The target is a PRC-barrel domain protein from the bacterial family Phyllobacteriaceae, and the sequence shown may be just one domain of it. The binder is a nanobody of 119 residues.

Target sequence: MLKLKHSAFLAAALASSTAFAQGAWTKLEDNVQVPAIGATVDQVEDLDVHNASGTKIGEVDDVLGTDASTPSALVVEFEQGGAYPKEEIVVPLDQFTWENNRLTLNVDAEGVSAMEIWND

Starting nanobody: QVQLQESGGGLVQAGGSLRLSCAASGSISSLLIVGWYRQAPGKLRELVAAITSNGYIRYADSVKGRFTISRDNAKNTVYLQMNSLKAEDTAVYYCNAIYATSLSQTKYWGQGTQVTVSS

Structure prediction before any mutation:
């Protein structure tokens, strides 16, 4: 069996189907840089997440990329007892603002509740 | 500004099927989330199904295995295929979209389409 041919066939599946791959995330290693924040993955994983009003709504648990070096999303664990889901949620990195050493998410609890659940 | 228009609702017997469509006046490929909510009389609006911009699909537990959400970005249309319909699926179904940046969130809602499932 010529194994190189089978690898090429899998790559073609992403081109035109609207069936996107789910769970195609890579956990990034601690020393990878997150340019949007100017910090390493290890430092970002300690950050609190705030809403637009400045209230803490959760914490970053992991940084995800589409490859080993490209940060693309944050895994967030939200404060319980509010409107946010109990599950950890994958939130696209471009949904956050980083200013004055504060990480802010403007998407509300309803929007977050429709986002991707992180199961590990 | 995006406008959303639902179609495909109606009266159907239990066990039957319906397909809802949601036509958007603009591109849906740049929206953070597109999906369907429903509201039965006297109940809160609930999520039925959603697709994120990267293609992740989420279903409410009550509809998993019976409903299928899909989208056609070229037609700017979101679909909900509803199979094995039950009386408890009776509701007004709303198409929803969320556009969001790091600085703002905007939600768009359709006018709703009635689905009535008779026993």
């Amino acid at each position: 069996m010529l194994k190189l041919k089978h690898s090429a066939f899998l790559a073609a599946a992403l081109a035109s189907s609207t069936a996107f791959a789910q769970g195609a995330w890579t956990k990034l290693e601690d020393n990878v840089q997150v340019p949007a924040i100017g910090a390493t993955v290890d430092q970002v994983e300690d950050l609190d997440v705030h809403n637009a009003s400045g209230t803490k709504i959760g914490e970053v648990d992991d940084v995800l990329g589409t490859d080993a070096s490209t940060p693309s999303a944050l895994v967030v664990e939200f404060e319980q007892g509010g409107a946010y889901p109990k599950e950890e949620i994958v939130v696209p990195l471009d949904q956050f603002t980083w200013e004055n050493n504060r990480l802010t998410l403007n998407v509300d609890a309803e929007g977050v509740s429709a986002m991707e659940i992180w199961n590990d | 500004q995006v406008q959303l228009q639902e179609s495909g609702g109606g009266l159907v017997q239990a066990g039957g099927s319906l397909r809802l469509s949601c036509a958007a006046s603009g591109s849906i490929s740049s929206l953070l989330i597109v999906g369907w909510y429903r509201q039965a009389p006297g109940k809160l609006r609930e999520l039925v199904a959603a697709i994120t911009s990267n293609g992740y699909i989420r279903y409410a537990d009550s509809v998993k295995g019976r409903f299928t959400i899909s989208r056609d970005n070229a037609k700017n249309t979101v679909y909900l295929q509803m199979n094995s319909l039950k009386a408890e699926d009776t509701a007004v179904y709303y198409c929803n979209a969320i556009y969001a940046t790091s600085l703002s969130q905007t939600k768009y809602w359709g006018q709703g389409t009635q689905v009535t499932v008779s026993s």

The starting site includes the target's helical D94 and Q95, the loop N106 to D108, the helix E110 to A114, and the following loop, M115 to I117. Numbering is sequential along each chain, with no antibody scheme applied.

All structures and binding effects described here are predicted by computer, not measured. Each design makes one change to the template, the best nanobody so far, and is compared with it.

## Design 1: R58S

The nanobody's R58, in CDR2, hydrogen-bonds to the target backbone at S113 and M115 and packs against S113, A114 and I117. With serine in its place, the modelled interface deteriorates. S58 only grazes target A114, and is probably too short to reach the backbone groups that arginine holds. The template stays as it was.

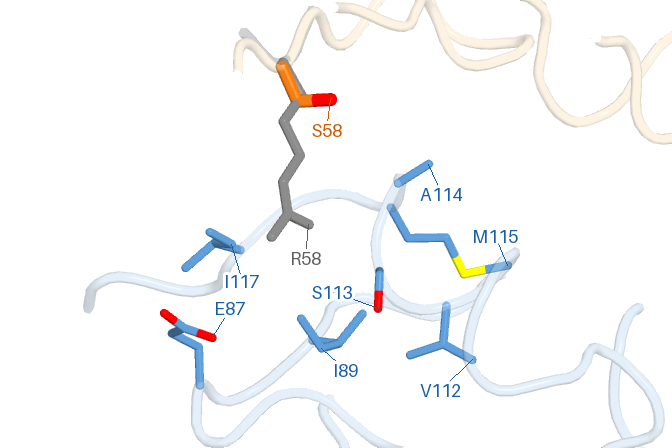
R58S near target S113, A114, M115 and I117, with the old side chain gray, the new one orange and target residues blue. In every panel, a dashed line is a polar contact in that particular model; a bond that most other predictions lack is treated as absent in the text.

## Design 2: L32G

In CDR1, L32 rests against target Q95 and M115. Changing it to glycine makes the modelled interface deteriorate sharply, and no reliable binding arrangement emerges. Glycine offers no side chain and allows more backbone motion, so it may both remove contact and loosen the loop. Leucine is kept.

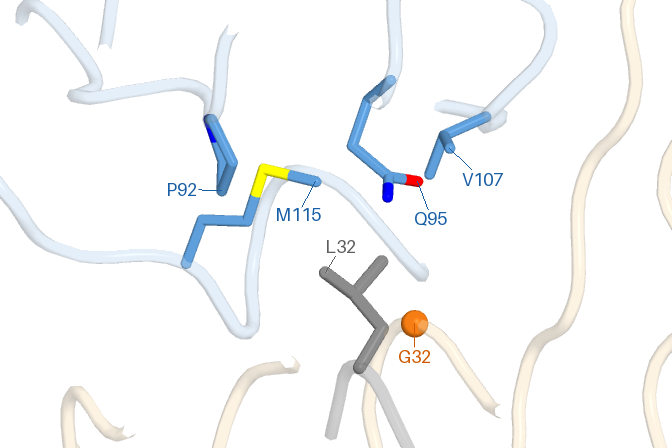
L32G with target P92, Q95, V107 and M115.

## Design 3: A100R

A100, in CDR3, makes a backbone hydrogen bond to target Q95. The modelled interface deteriorates greatly with arginine here. R100 packs against target D94 and forms a salt bridge with it, but the nanobody's S102 loses its backbone bond to D94 and its packing on Q95 and F96. The bulky side chain seems to disturb the loop more than the charge pairing can repay, and it is dropped.

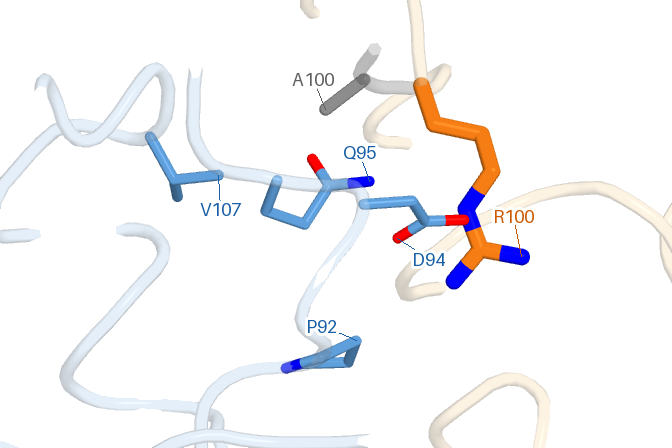
A100R with target P92, D94, Q95 and V107.

## Design 4: S102T

CDR3's S102 packs against target Q95 and F96, and its backbone hydrogen-bonds to D94, T97 and N106. Threonine adds just a methyl group, and the modelled interface deteriorates. T102 keeps the target contacts at F96, T97 and N106 but loses D94 and Q95, while the nanobody's A100 also lets go of Q95. Branching next to the backbone may hinder the loop's close approach. Serine stays.

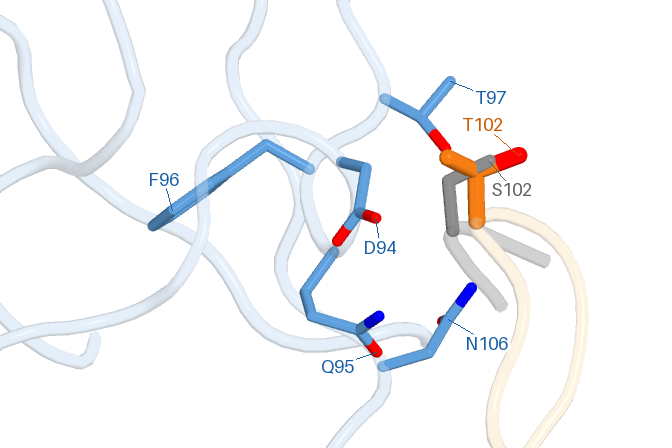
S102T with target D94, Q95, F96, T97 and N106.

## Design 5: I57Q

I57 lies in CDR2 and has no consistent contact with the target. After the change to glutamine, the modelled interface is essentially unchanged. Q57 makes no lasting contact either, which probably explains the tolerance. A backbone hydrogen bond appears between the nanobody's L103 and target N106, without evident benefit, and the template keeps isoleucine.

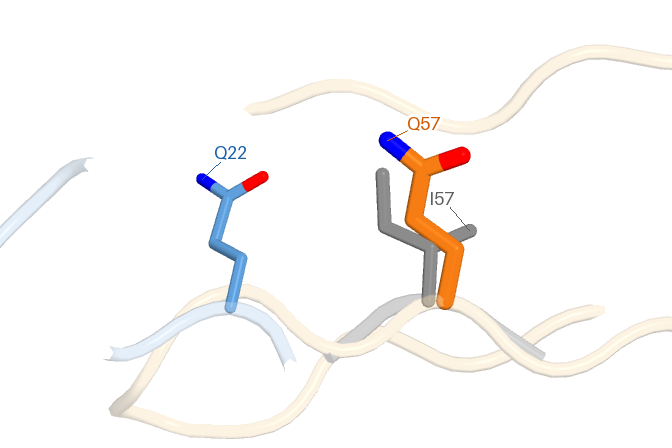
I57Q with target Q22.

## Design 6: Y56F

Y56, also in CDR2, packs against target M115 and E116. Phenylalanine removes only its hydroxyl, and the modelled interface deteriorates. F56 touches the same two residues, and the nanobody's L103 gains a backbone bond to target N106, so the contacts do not explain the result. A polar tip may be preferable beside the acidic E116. The change is not kept.

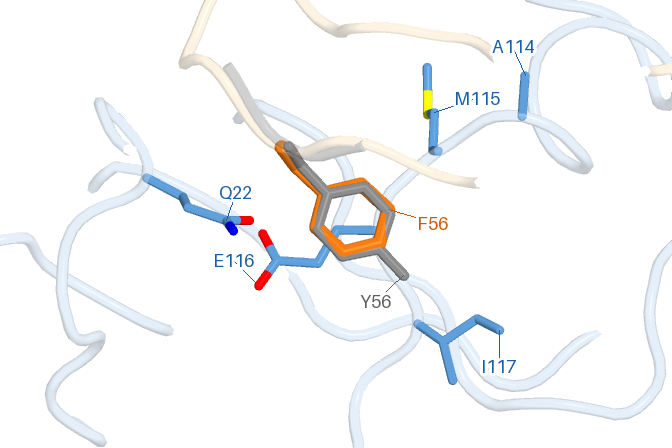
Y56F with target Q22, M115, E116 and I117.

## Design 7: T101V

T101 in CDR3 only brushes target D94 and Q95. Valine has nearly the same shape, but the modelled interface deteriorates badly. V101 grazes target N106 instead. Although the nanobody's I33 gains packing on target M115, its S102 loses hold of D94, Q95 and F96. The threonine hydroxyl may help shape the loop, so T101 matters despite its scant contact, and it remains.

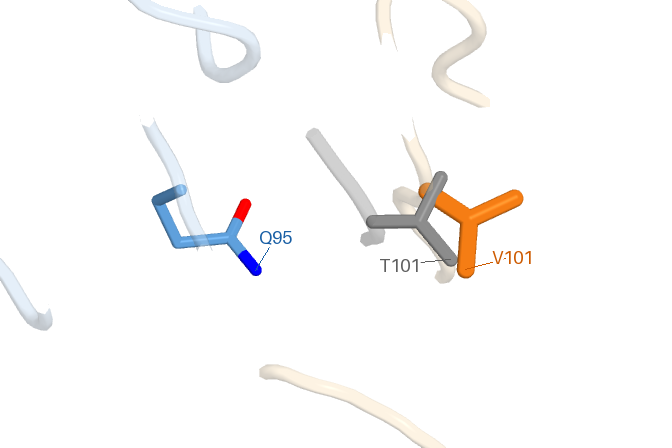
T101V with target Q95.

## Design 8: Y56M

Methionine now replaces the nanobody's Y56, the ring lying against target M115 and E116. A large deterioration of the modelled interface follows. The nanobody shifts, and M56 packs against target W25, V90 and P92. Its L32, I33 and R58 gain packing, but R58 loses packing on target S113, and A100 and S102 lose their backbone bonds to target Q95 and D94. The hydrophobic patch that methionine finds apparently cannot make up for leaving its former partners. Tyrosine is retained.

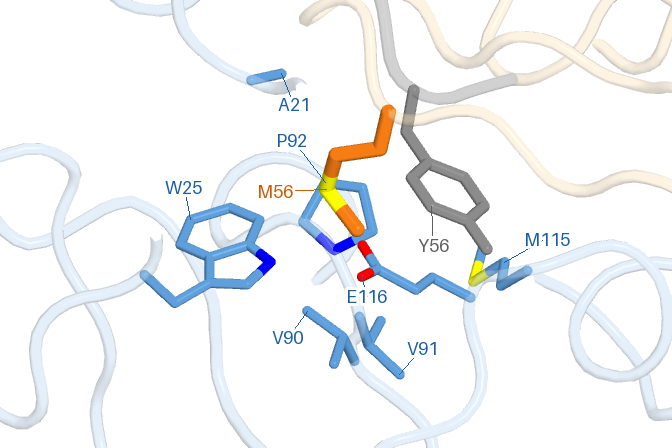
Y56M with target W25, V90, P92, M115 and E116.

## Design 9: A100T

This design puts threonine at CDR3's A100, whose backbone bonds to target Q95. The modelled interface deteriorates. T100 both hydrogen-bonds to Q95 and packs against it, and the nanobody's I33 gains contact with target M115. As with arginine, however, the neighbouring S102 loses target D94, Q95 and F96. Even modest extra bulk seems to displace the loop, so alanine stays.

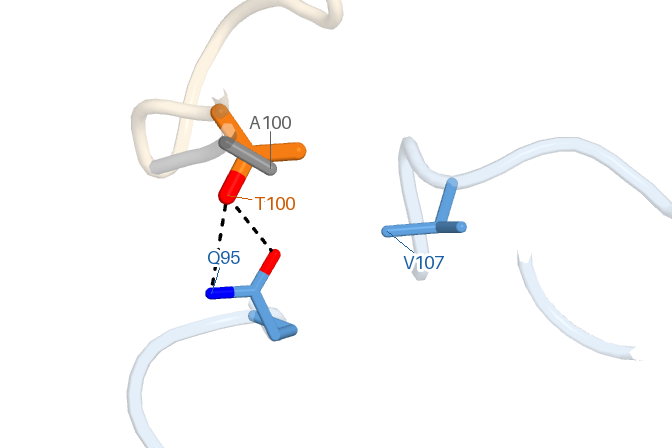
A100T with target Q95 and V107.

## Design 10: I98G

I98, at the base of CDR3, makes only glancing contact with target G111. When it becomes glycine, the modelled interface deteriorates severely, and the nanobody has no dependable predicted placement. So light a contact hardly accounts for this. Isoleucine more likely supports CDR3 from within the nanobody, and it stays in the template.

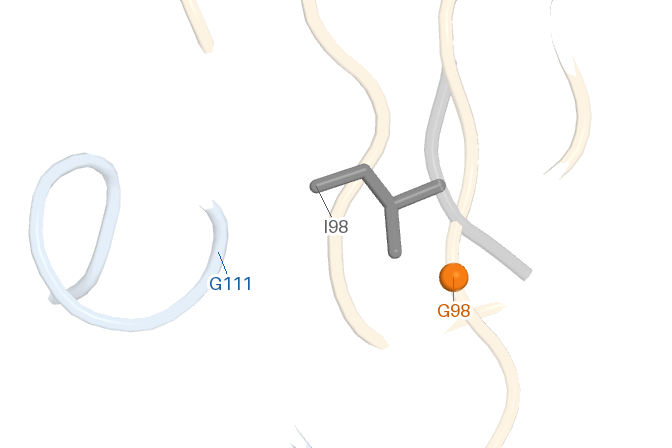
I98G with target G111.

## Design 11: R58K

Lysine replaces the nanobody's R58, which bonds to the target backbone at S113 and M115 and packs on the surrounding residues. The charge is the same, yet the modelled interface deteriorates. K58 keeps the bond to target S113 and the packing on A114 and I117, but loses the bond to M115. Arginine's broad guanidinium group can probably span two backbone carbonyls better than lysine's single amino group. R58 is kept.

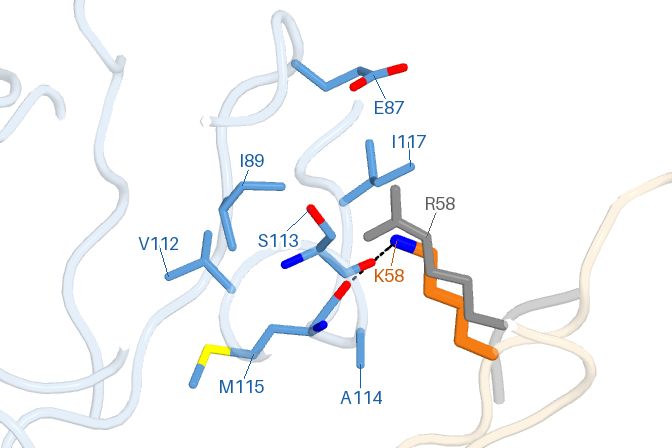
R58K with target S113, A114, M115 and I117.

## Design 12: K107N

The nanobody's K107, in CDR3, forms salt bridges with target D108 and E110. With asparagine, the modelled interface deteriorates steeply. N107 scarcely reaches target D108, and the nanobody's S102 loses its backbone bond to target D94. A short, neutral side chain is presumably a poor partner for this acidic pair, and the template keeps lysine.

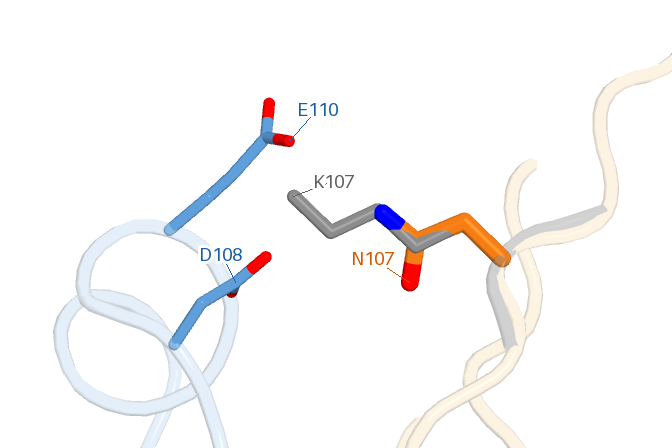
K107N with target D108 and E110, the old nanobody laid onto the new pose.

## Design 13: Y56I

Isoleucine takes the place of the nanobody's Y56 and its packing on target M115 and E116. The modelled interface deteriorates drastically, leaving no trustworthy arrangement from which to read contacts. Short, branched and nonpolar, isoleucine may lack both the reach and the polarity this spot needs. It is not carried forward.

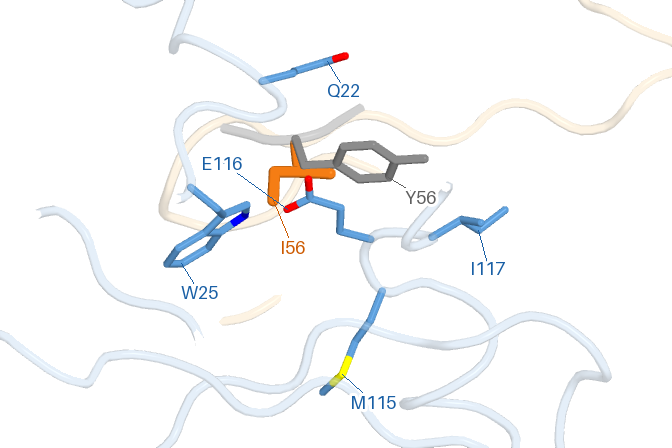
Y56I with target W25, M115 and E116, the variant laid onto the earlier design's pose.

## Design 14: Y56R

Arginine replaces the nanobody's Y56, which lies against target M115 and E116. The modelled interface improves, and this design becomes the template. R56 forms a salt bridge with target E116, hydrogen-bonds to the backbone of G23, and packs against Q22, W25 and E116. The nanobody's I57 gains a backbone bond to target Q22, while its L32 and I33 gain packing on target V107 and M115, respectively.

As with methionine, R58 loses packing on target S113, and A100 and S102 lose their bonds to target Q95 and D94, so those losses alone need not spoil a design. The likely advantage is a long side chain whose charged tip links E116 to the target's Q22–W25 loop, which none of the nonpolar replacements can offer.

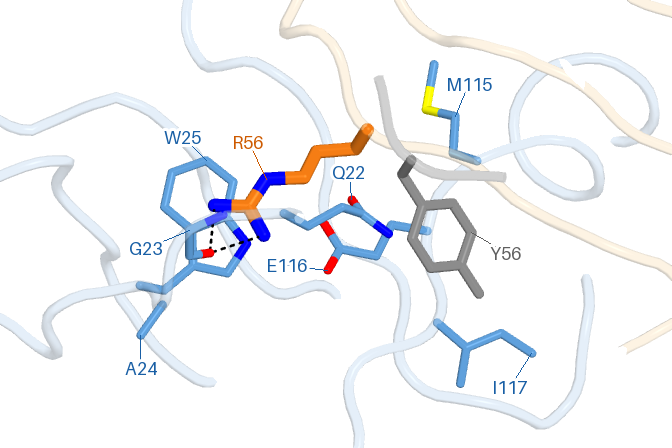
Y56R with target Q22, G23, W25, M115 and E116.

## Design 15: L32S

In the new template, CDR1's L32 packs against target Q95, V107 and M115. With serine here, the modelled interface improves. S32 gives up that packing and hydrogen-bonds to target Q95. The nanobody's S53 also gains hydrogen bonds to target D94 and Q95, and its framework residue T68 meets target F20.

A small polar side chain may let CDR1 and CDR2 settle against the target's D94 and Q95. Glycine could not supply that side-chain bond, though it was tried on the earlier template. L32S joins Y56R in the template.

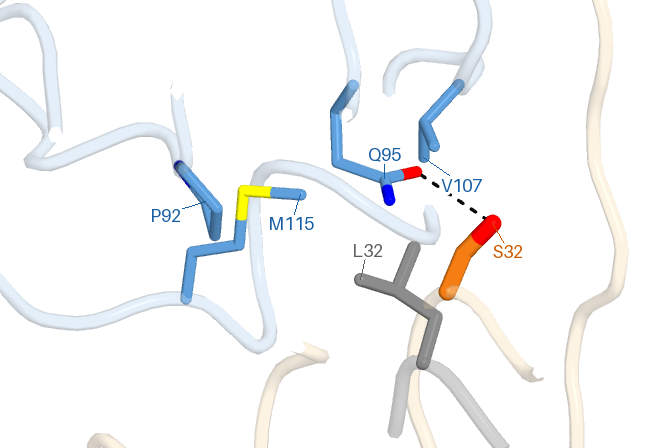
L32S with target P92, Q95, V107 and M115.

## Design 16: S53V

S53, in CDR2, now hydrogen-bonds to target D94 and Q95. Valine makes the modelled interface deteriorate markedly. V53 only skims those residues, and the nanobody's T68 parts from target F20. With no hydroxyl, valine probably leaves two polar groups facing a surface that cannot bond with them. Serine is retained.

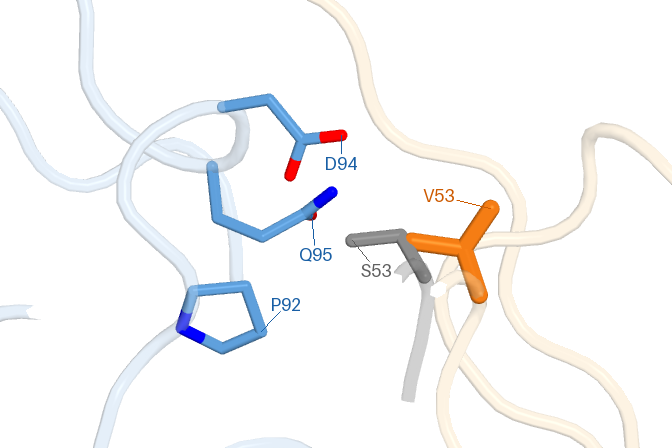
S53V with target P92, D94 and Q95.

## Design 17: N54Y

CDR2's N54 packs against target P92. The modelled interface deteriorates when it becomes tyrosine. Y54 keeps P92 and adds packing on target D94, but the nanobody's T52 loses contact with target M115 and its S53 loses the bond to target Q95. The ring probably nudges its neighbours out of position, and the template is unchanged.

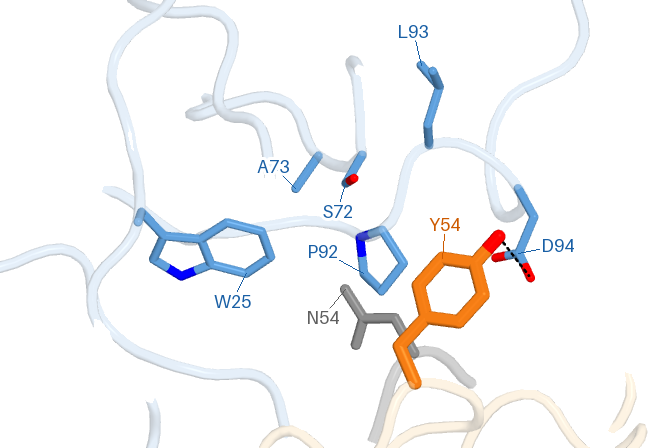
N54Y with target W25, P92 and D94.

## Design 18: A100L

In the current template, CDR3's A100 packs against target N106 and V107. With leucine, the modelled interface deteriorates heavily. L100 packs on target Q95 and V107, and the nanobody shifts. Its Y37, R56 and R58 gain contacts, but S32 loses its bond to target Q95, and T52 loses target P92 and M115. Like arginine and threonine, leucine appears too large here, and alanine stays.

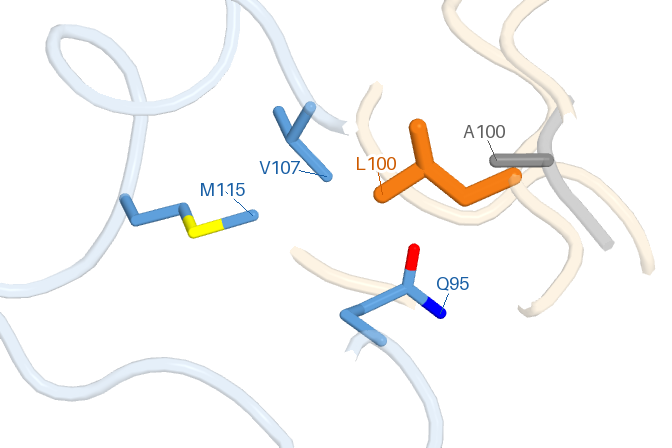
A100L with target Q95, V107 and M115, the old nanobody laid onto the new pose.

## What this target wants

The best nanobody is design 15, carrying Y56R and L32S. Its modelled interface is greatly improved over the start and is predicted with confidence.

Final nanobody: QVQLQESGGGLVQAGGSLRLSCAASGSISSLSIVGWYRQAPGKLRELVAAITSNGRIRYADSVKGRFTISRDNAKNTVYLQMNSLKAEDTAVYYCNAIYATSLSQTKYWGQGTQVTVSS

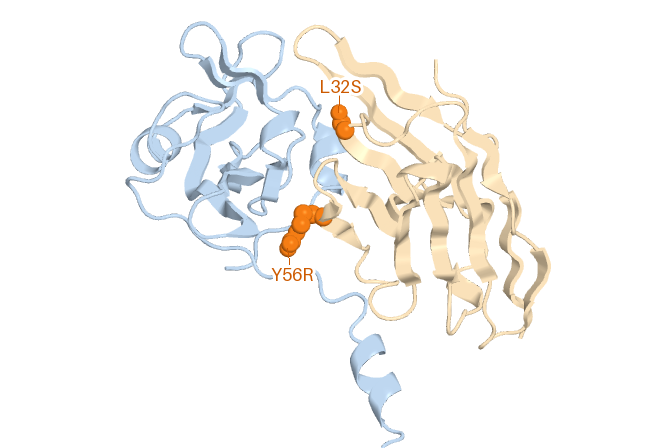
The whole final complex, with the target pale blue, the nanobody pale orange and the side chains that differ from the start as orange spheres.

The predictions favor long, positively charged side chains at three nanobody positions. R56 joins target E116 to the Q22–W25 loop, R58 holds the target backbone at S113 and M115, and K107 pairs with target D108 and E110. Facing target D94 and Q95, they favor small hydrogen-bonding side chains, the nanobody's S32 and S53.

In CDR3, the predictions favor a small A100 and S102 near target N106, with I98 and T101 left in place as likely loop supports. The nanobody's I33, L47 and T52 pack around target A114 and M115, and its Q105 bonds to target D108, though these positions were not varied.

The changes to avoid in the nanobody, on these predictions, are glycine at 32 or 98, nonpolar side chains at 53, 56 or 101, shorter ones at 58 or 107, and added bulk at 54, 100 or 102, where a larger residue can cost its neighbours their contacts.